Client: The target is a carrier domain-containing protein from Actinomycetes, possibly just one domain of it: MNEFTLSDLEEILSAASGTDEPVELGGERADAPFAELGLDSLAILELCGRLERRYGVSVADDAVAEMPTPAAAVAYVNALLAKARA

The starting minibinder is: SIEADERIIESVREVIRKIRQGDEEAKRLLEEFMARNSKQISKLAASLIGDLASAQKKGASGEMPKEAAEERLDRFQEALEVLLRRILAKNR

Structure prediction before any mutation:
């Protein structure tokens, strides 16, 4: 099982946004709150649903609070995957 | 009871309707209600309420087309109702 990367997050959020433009989260943007990147709470809820379907893990209702930035989201998902493998 | 839960949900729908009309007092009421009923979910609820209010303002100001704003408001309301049902189920 490979680790979850920022590129994986970009892919999921680009698909969830419903626009033609890819979501870019690299560099300093990885530390910016999602709201500053044009991604609202609905986008984050969709991310959670896609993570559950892709990886077969349960994402807690409070996951949005644990993922304020792209970097935090990557860390959170990797923690979930590590727990599921244990 | 299930009947009591449905009455609460209906009341919250009316509060959301007022928020969708720009009522800031209704916004504070819903924020307070959600925070009182679960700390684990209160940050998510606050984010959804805030984004709902933001979409209402963008539609009213013309920053967002009204049809697009209404679609987003429907989605935020639906998400809040799902969250409320989870809170009420946990409390039973």
């Amino acid at each position: 099982m490979n680790e979850f990367t920022l590129s994986d997050l970009e892919e999921i959020l680009s698909a969830a946004s419903g626009t033609d433009e890819p979501v870019e989260l690299g560099g300093e943007r990885a530390d910016a709150p999602f709201a500053e990147l044009g991604l609202d709470s609905l986008a984050i809820l969709e991310l959670c649903g896609r993570l559950e379907r892709r990886y077969g893990v349960s994402v807690a209702d409070d996951a949005v609070a644990e993922m304020p930035t792209p970097a935090a989201a990557v860390a959170y998902v990797n923690a979930l995957l590590a727990k599921a493998r244990a | 009871s299930i009947e009591a839960d449905e009455r609460i949900i209906e009341s919250v729908r009316e509060v959301i309707r007022k928020i969708r009309q720009g009522d800031e007092e209704a916004k504070r009421l819903l924020e307070e209600f959600m925070a009182r009923n679960s700390k684990q979910i209160s940050k998510l609820a606050a984010s959804l309420i805030g984004d709902l209010a933001s979409a209402q303002k963008k539609g009213a100001s013309g920053e967002m087309p009204k049809e697009a704003a209404e679609e987003r408001l429907d989605r935020f309301q639906e998400a809040l109702e799902v969250l409320l049902r989870r809170i009420l189920a946990k409390n039973r």

What is the site like?

Consultant: It combines the target's acidic Asp40, Asp61, Asp62 and Glu66 with polar Ser41 and nonpolar residues, including Leu42, Leu45, Val64 and Ala65. All structures and outcomes here are computed, not measured. Each candidate is compared with the template, the best design so far.

Client: Is it favourable to give the binder histidine in place of Ile41, tyrosine in place of Leu48 and lysine in place of Arg86? The start has no reliable pose, so their contacts are unknown.

Consultant: No, the prediction is unfavourable. This candidate also lacks a dependable pose, leaving the cause open.

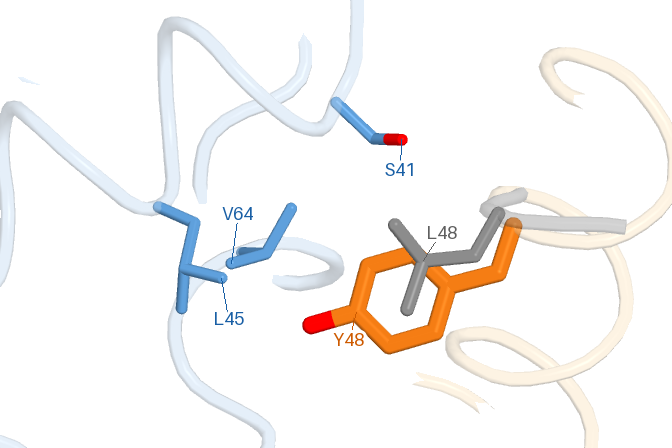
Tyrosine (orange) in place of Leu48 (gray), with target Ser41, Leu45 and Val64 (blue). In every panel, a dashed line is a polar contact in that particular model; only those that persist from model to model count as bonds in the text.

Client: Is glutamate in place of Leu48, alone, an improvement?

Consultant: No, a predicted step backward. Negative charge may suit this acidic site poorly, but there is no trustworthy pose to check.

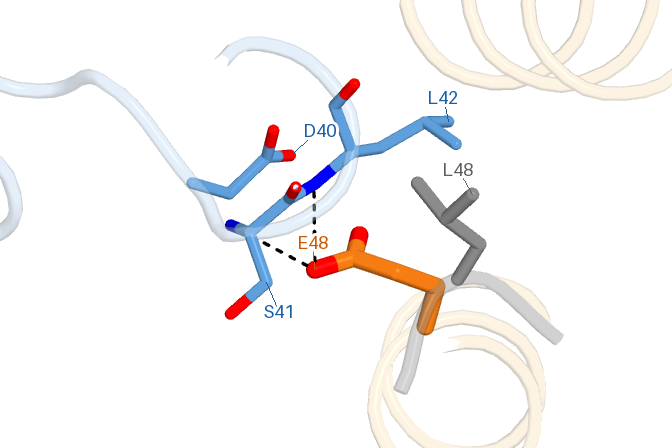
Glutamate in place of Leu48, with target Asp40, Ser41 and Leu42.

Client: Characterise proline in place of Lys39, with leucines in place of Ala55 and Gln56, all in helix 3.

Consultant: Predicted binding is about unchanged, and the placement stays uncertain. The start remains the template.

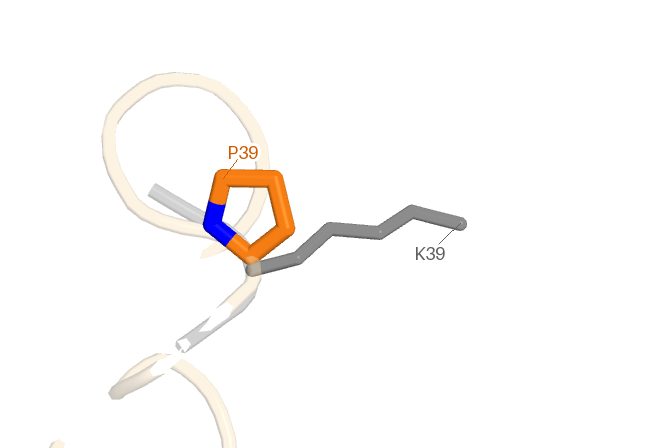
Proline in place of Lys39, with no target residue close enough to draw.

Client: Does valine in place of Ala55 compromise binding?

Consultant: No, it is a predicted improvement and becomes the template. A pose emerges, yet Val55 makes no lasting target contact, so contacts don't explain the gain.

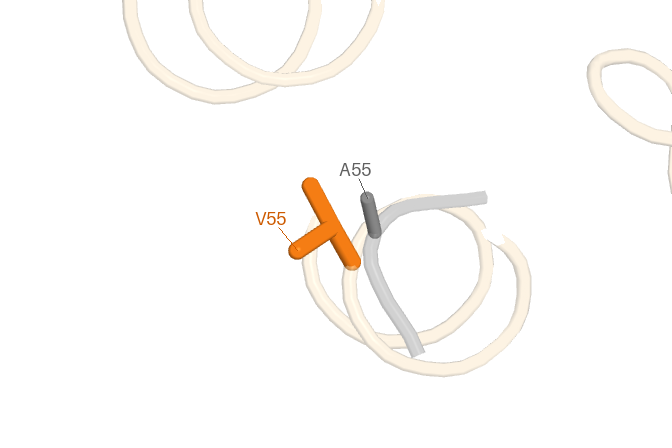
Valine in place of Ala55, with no target residue nearby.

Client: Binder Leu48 now rests against target Ser41 and Leu45. Is threonine in its place a downgrade?

Consultant: Yes, a computed downgrade, and the pose becomes uncertain. Threonine is probably too small and polar to cover that patch.

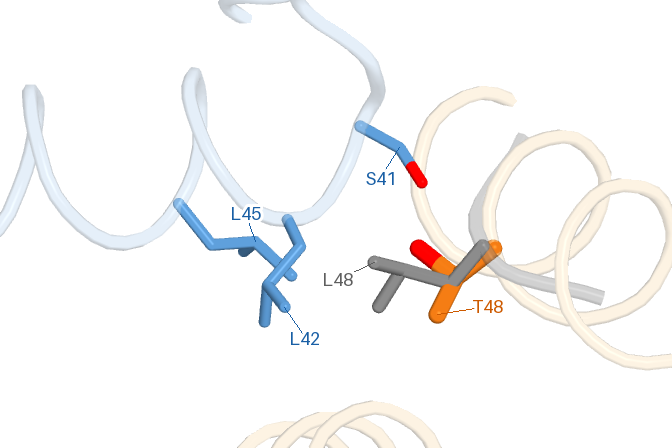
Threonine in place of Leu48, with target Ser41, Leu42 and Leu45.

Client: Is alanine in place of Arg72 favourable? That helix 4 arginine forms a salt bridge with target Asp40 and lies against Leu42.

Consultant: No, it is predicted to be strongly unfavourable, with no settled pose. Losing both the charge and the long side chain likely removes an anchor.

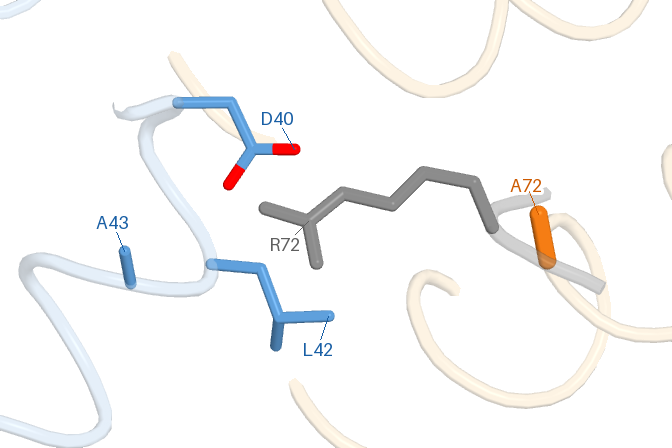
Alanine in place of Arg72, with target Asp40, Leu42 and Ala43.

Client: Do lysine in place of Met34, phenylalanine in place of Leu48 and methionine in place of Leu52 improve the template? Only Leu48 steadily touches the target, at Ser41 and Leu45.

Consultant: Yes, the predicted improvement is large, and all three carry forward. Phe48 meets target Ser41 and Val64. Binder Gln40 gains a hydrogen bond to Asp62 and Lys43 a salt bridge to Glu66, while Leu44 shifts from target Val64 to Asp62 and Ile41 leaves Asp61. The larger ring may reseat helix 3, but no swap can take sole credit.

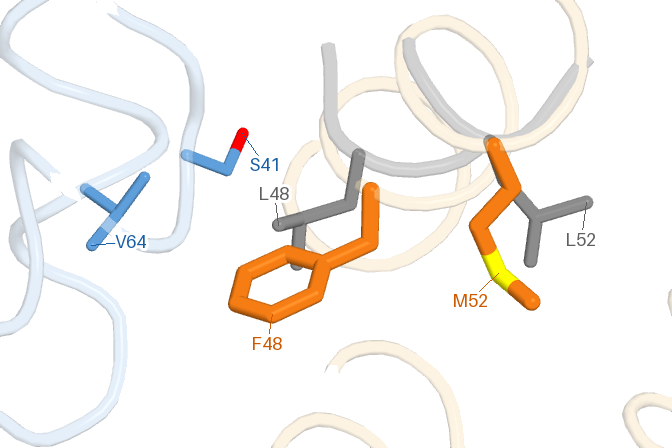
Phenylalanine and methionine in place of Leu48 and Leu52, with target Ser41 and Val64.

Client: Characterise tyrosine in place of Leu44, leucine in place of Ser47 and glutamine in place of Arg86. The originals respectively touch target Asp62, hydrogen-bond to Ser41 and pair with Asp61.

Consultant: Modelled binding is severely impaired. Tyr44 touches target Val64 and bonds to Asp61's backbone, Leu47 leans on Ser41, and binder Arg75 pairs with Glu46. These gains apparently cannot repay the lost salt bridges to target Asp61 and Glu66 and hydrogen bonds to Ser41 and Asp62.

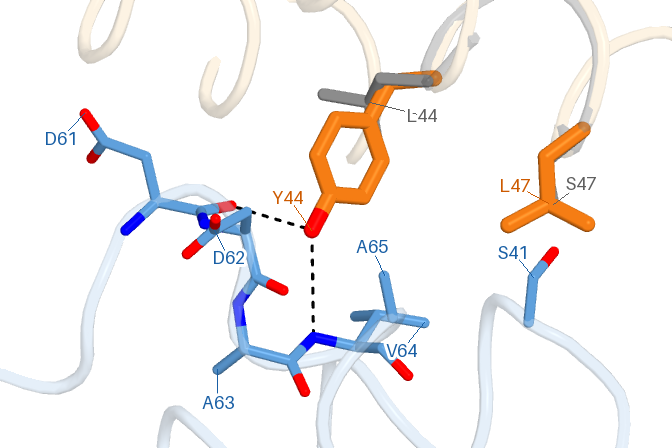
Tyrosine and leucine in place of Leu44 and Ser47, with target Ser41, Asp61, Asp62 and Val64.

Client: Do lysine in place of Leu44, glutamate in place of Arg75 and methionine in place of Lys90 compromise binding? The originals contact target Asp62, Leu42 and, faintly, Asp61.

Consultant: Yes, badly, in the prediction. No clear pose remains, and the blame cannot be divided.

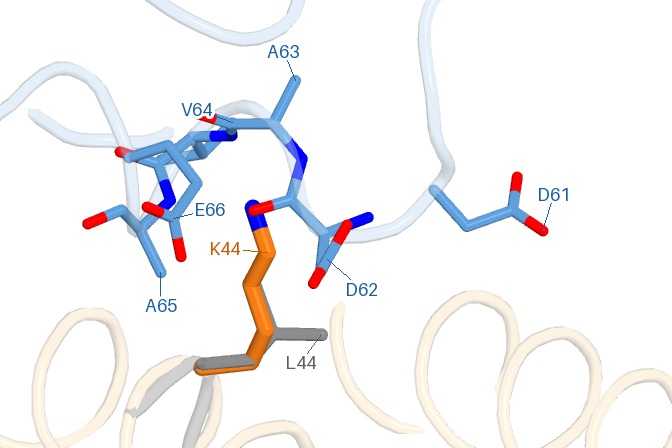
Lysine in place of Leu44, with target Asp61 through Glu66.

Client: Is histidine in place of Lys43, the partner of target Glu66, a downgrade?

Consultant: Yes, a predicted downgrade. His43 touches target Ala65, but the salt bridge goes, as does binder Ser47's hydrogen bond. Histidine, shorter and mostly neutral, probably pairs poorly with Glu66.

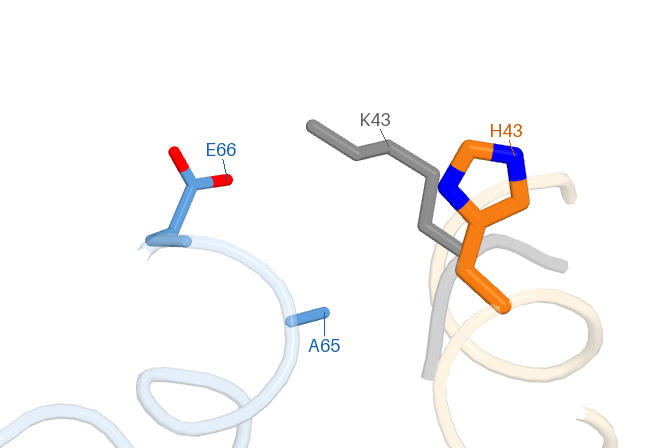
Histidine in place of Lys43, with target Ala65 and Glu66.

Client: Is threonine in place of Asp51 favourable? The aspartate sits against target Asp40 and hydrogen-bonds to Ser41's backbone and side chain.

Consultant: No, it is computed to be very unfavourable, with no reliable placement. A single hydroxyl presumably cannot reproduce the carboxylate's hold on Ser41.

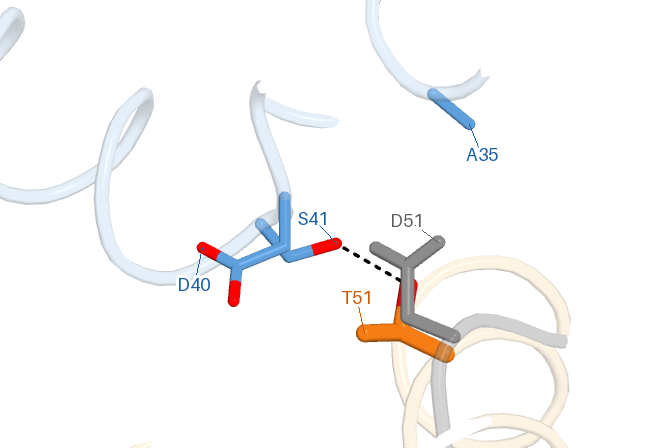
Threonine in place of Asp51, with target Ala35, Asp40 and Ser41.

Client: Are tyrosine in place of Phe76, proline in place of Arg86 and leucine in place of Ile87 an improvement? Phe76 covers target Asp40, Ser41 and Leu42, Arg86 pairs with Asp61, and Ile87 touches Asp61 and Asp62.

Consultant: No, a large predicted step backward, leaving the pose unresolved. Proline removes a charge and may distort helix 4, though the other swaps could contribute.

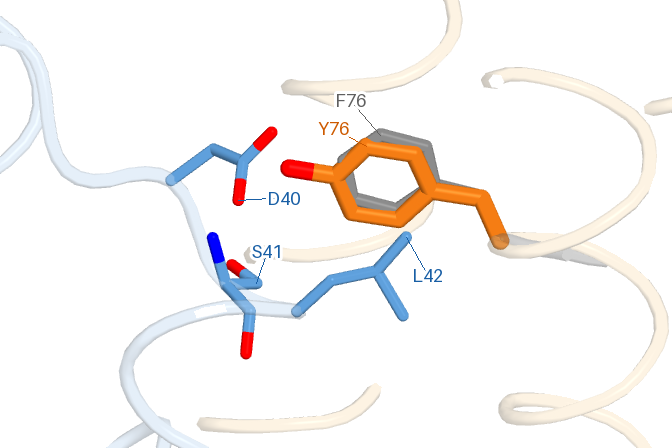
Tyrosine in place of Phe76, with target Asp40, Ser41 and Leu42.

Client: Characterise tyrosine in place of Lys43, glutamine in place of Ser47 and tryptophan in place of Phe76. The originals meet target Glu66, Ser41 and the Asp40 to Leu42 stretch, respectively.

Consultant: Expected binding is greatly impaired, without a convincing pose. Crowding and a lost salt bridge are both plausible causes.

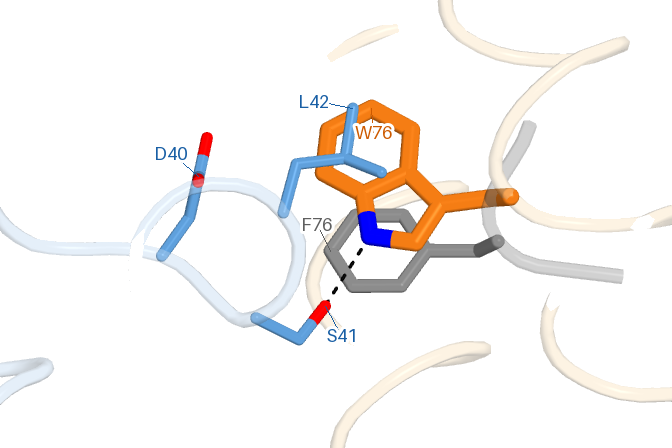
Tryptophan in place of Phe76, with target Asp40, Ser41 and Leu42.

Client: Does tyrosine in place of Ala79, which grazes target Leu42 and Leu45, compromise binding?

Consultant: Yes, predicted binding falls sharply. Tyr79 presses against both leucines, so contacts alone don't explain it. The space may be too tight for a ring.

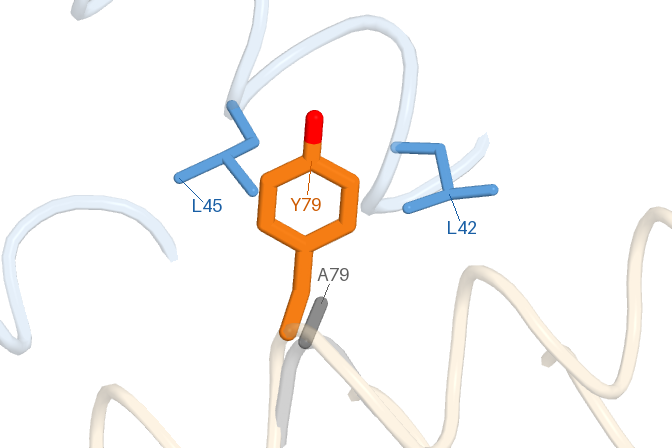
Tyrosine in place of Ala79, with target Leu42 and Leu45.

Client: Is valine in place of Ser47, which hydrogen-bonds to target Ser41, a downgrade?

Consultant: No, a large predicted upgrade, and the new template. The hydrogen bond goes, but Val47 and binder Lys43 both settle against target Ala65. Compact nonpolar packing seems worth more here. The longer leucine and glutamine may fit less well, though neither appears alone.

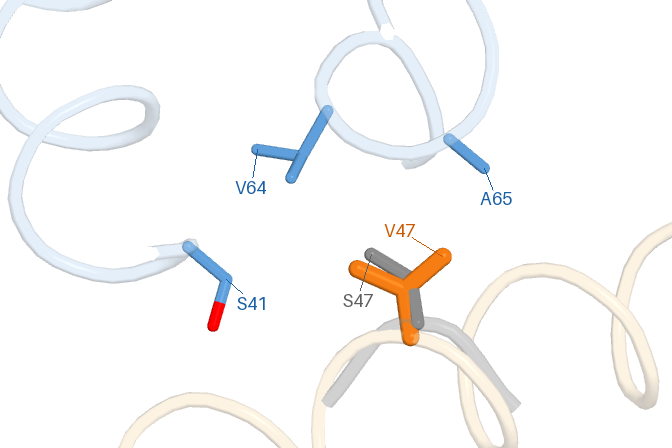
Valine in place of Ser47, with target Ser41, Val64 and Ala65.

Client: Is glutamate in place of Arg75, which lies against target Leu42, favourable by itself?

Consultant: It is predicted to be neutral, so the template stays. Glu75 only brushes Leu42, and binder Leu44 replaces Lys43 against target Ala65. The arginine's contact seems dispensable, hinting that the earlier candidate containing this swap suffers from its other changes.

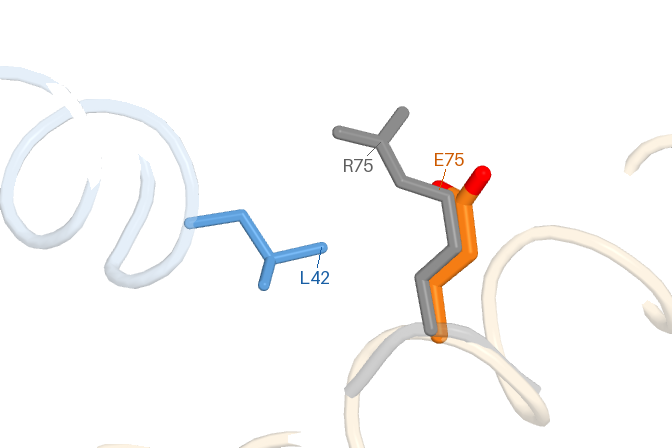
Glutamate in place of Arg75, with target Leu42.

Client: Which design is best overall?

Consultant: It has lysine in place of Met34, valines in place of Ser47 and Ala55, phenylalanine in place of Leu48 and methionine in place of Leu52. With a confidently modelled interface, it is predicted to bind far better than the start: SIEADERIIESVREVIRKIRQGDEEAKRLLEEFKARNSKQISKLAAVFIGDMASVQKKGASGEMPKEAAEERLDRFQEALEVLLRRILAKNR

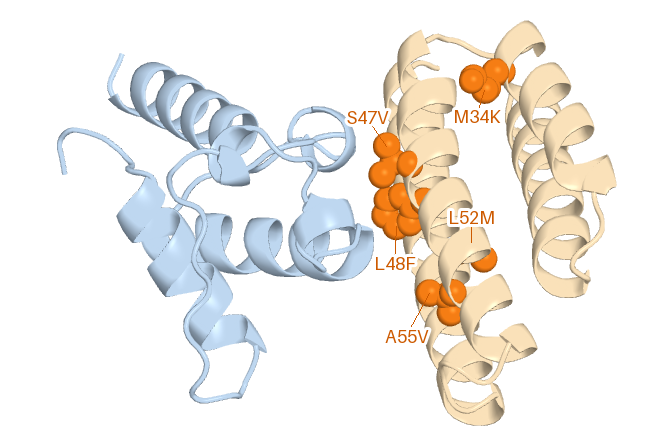
The final complex, with the target pale blue, the binder pale orange and changed side chains as orange spheres.

Client: What does this target want from a binder?

Consultant: The predictions favour well-sized nonpolar side chains amid polar anchors. On binder helix 3, that means compact Val47 against target Ala65, aromatic Phe48 against Ser41 and Val64, and Leu44 against Asp62. On helix 4, Phe76 covers target Asp40 and Leu42, Leu83 meets Leu45, and Ile87 meets Asp61.

They also favour binder Asp51 hydrogen-bonding to target Ser41, Gln40 bonding to Asp62, and positive partners for the target's acids: Arg72 for Asp40, Lys43 for Glu66, and Arg86 and Lys90 for Asp61. Among these anchors, single swaps support Asp51, Arg72 and Lys43.

The predictions argue against giving up those three, putting an acidic or small polar residue at binder position 48, or placing a bulky ring at 79.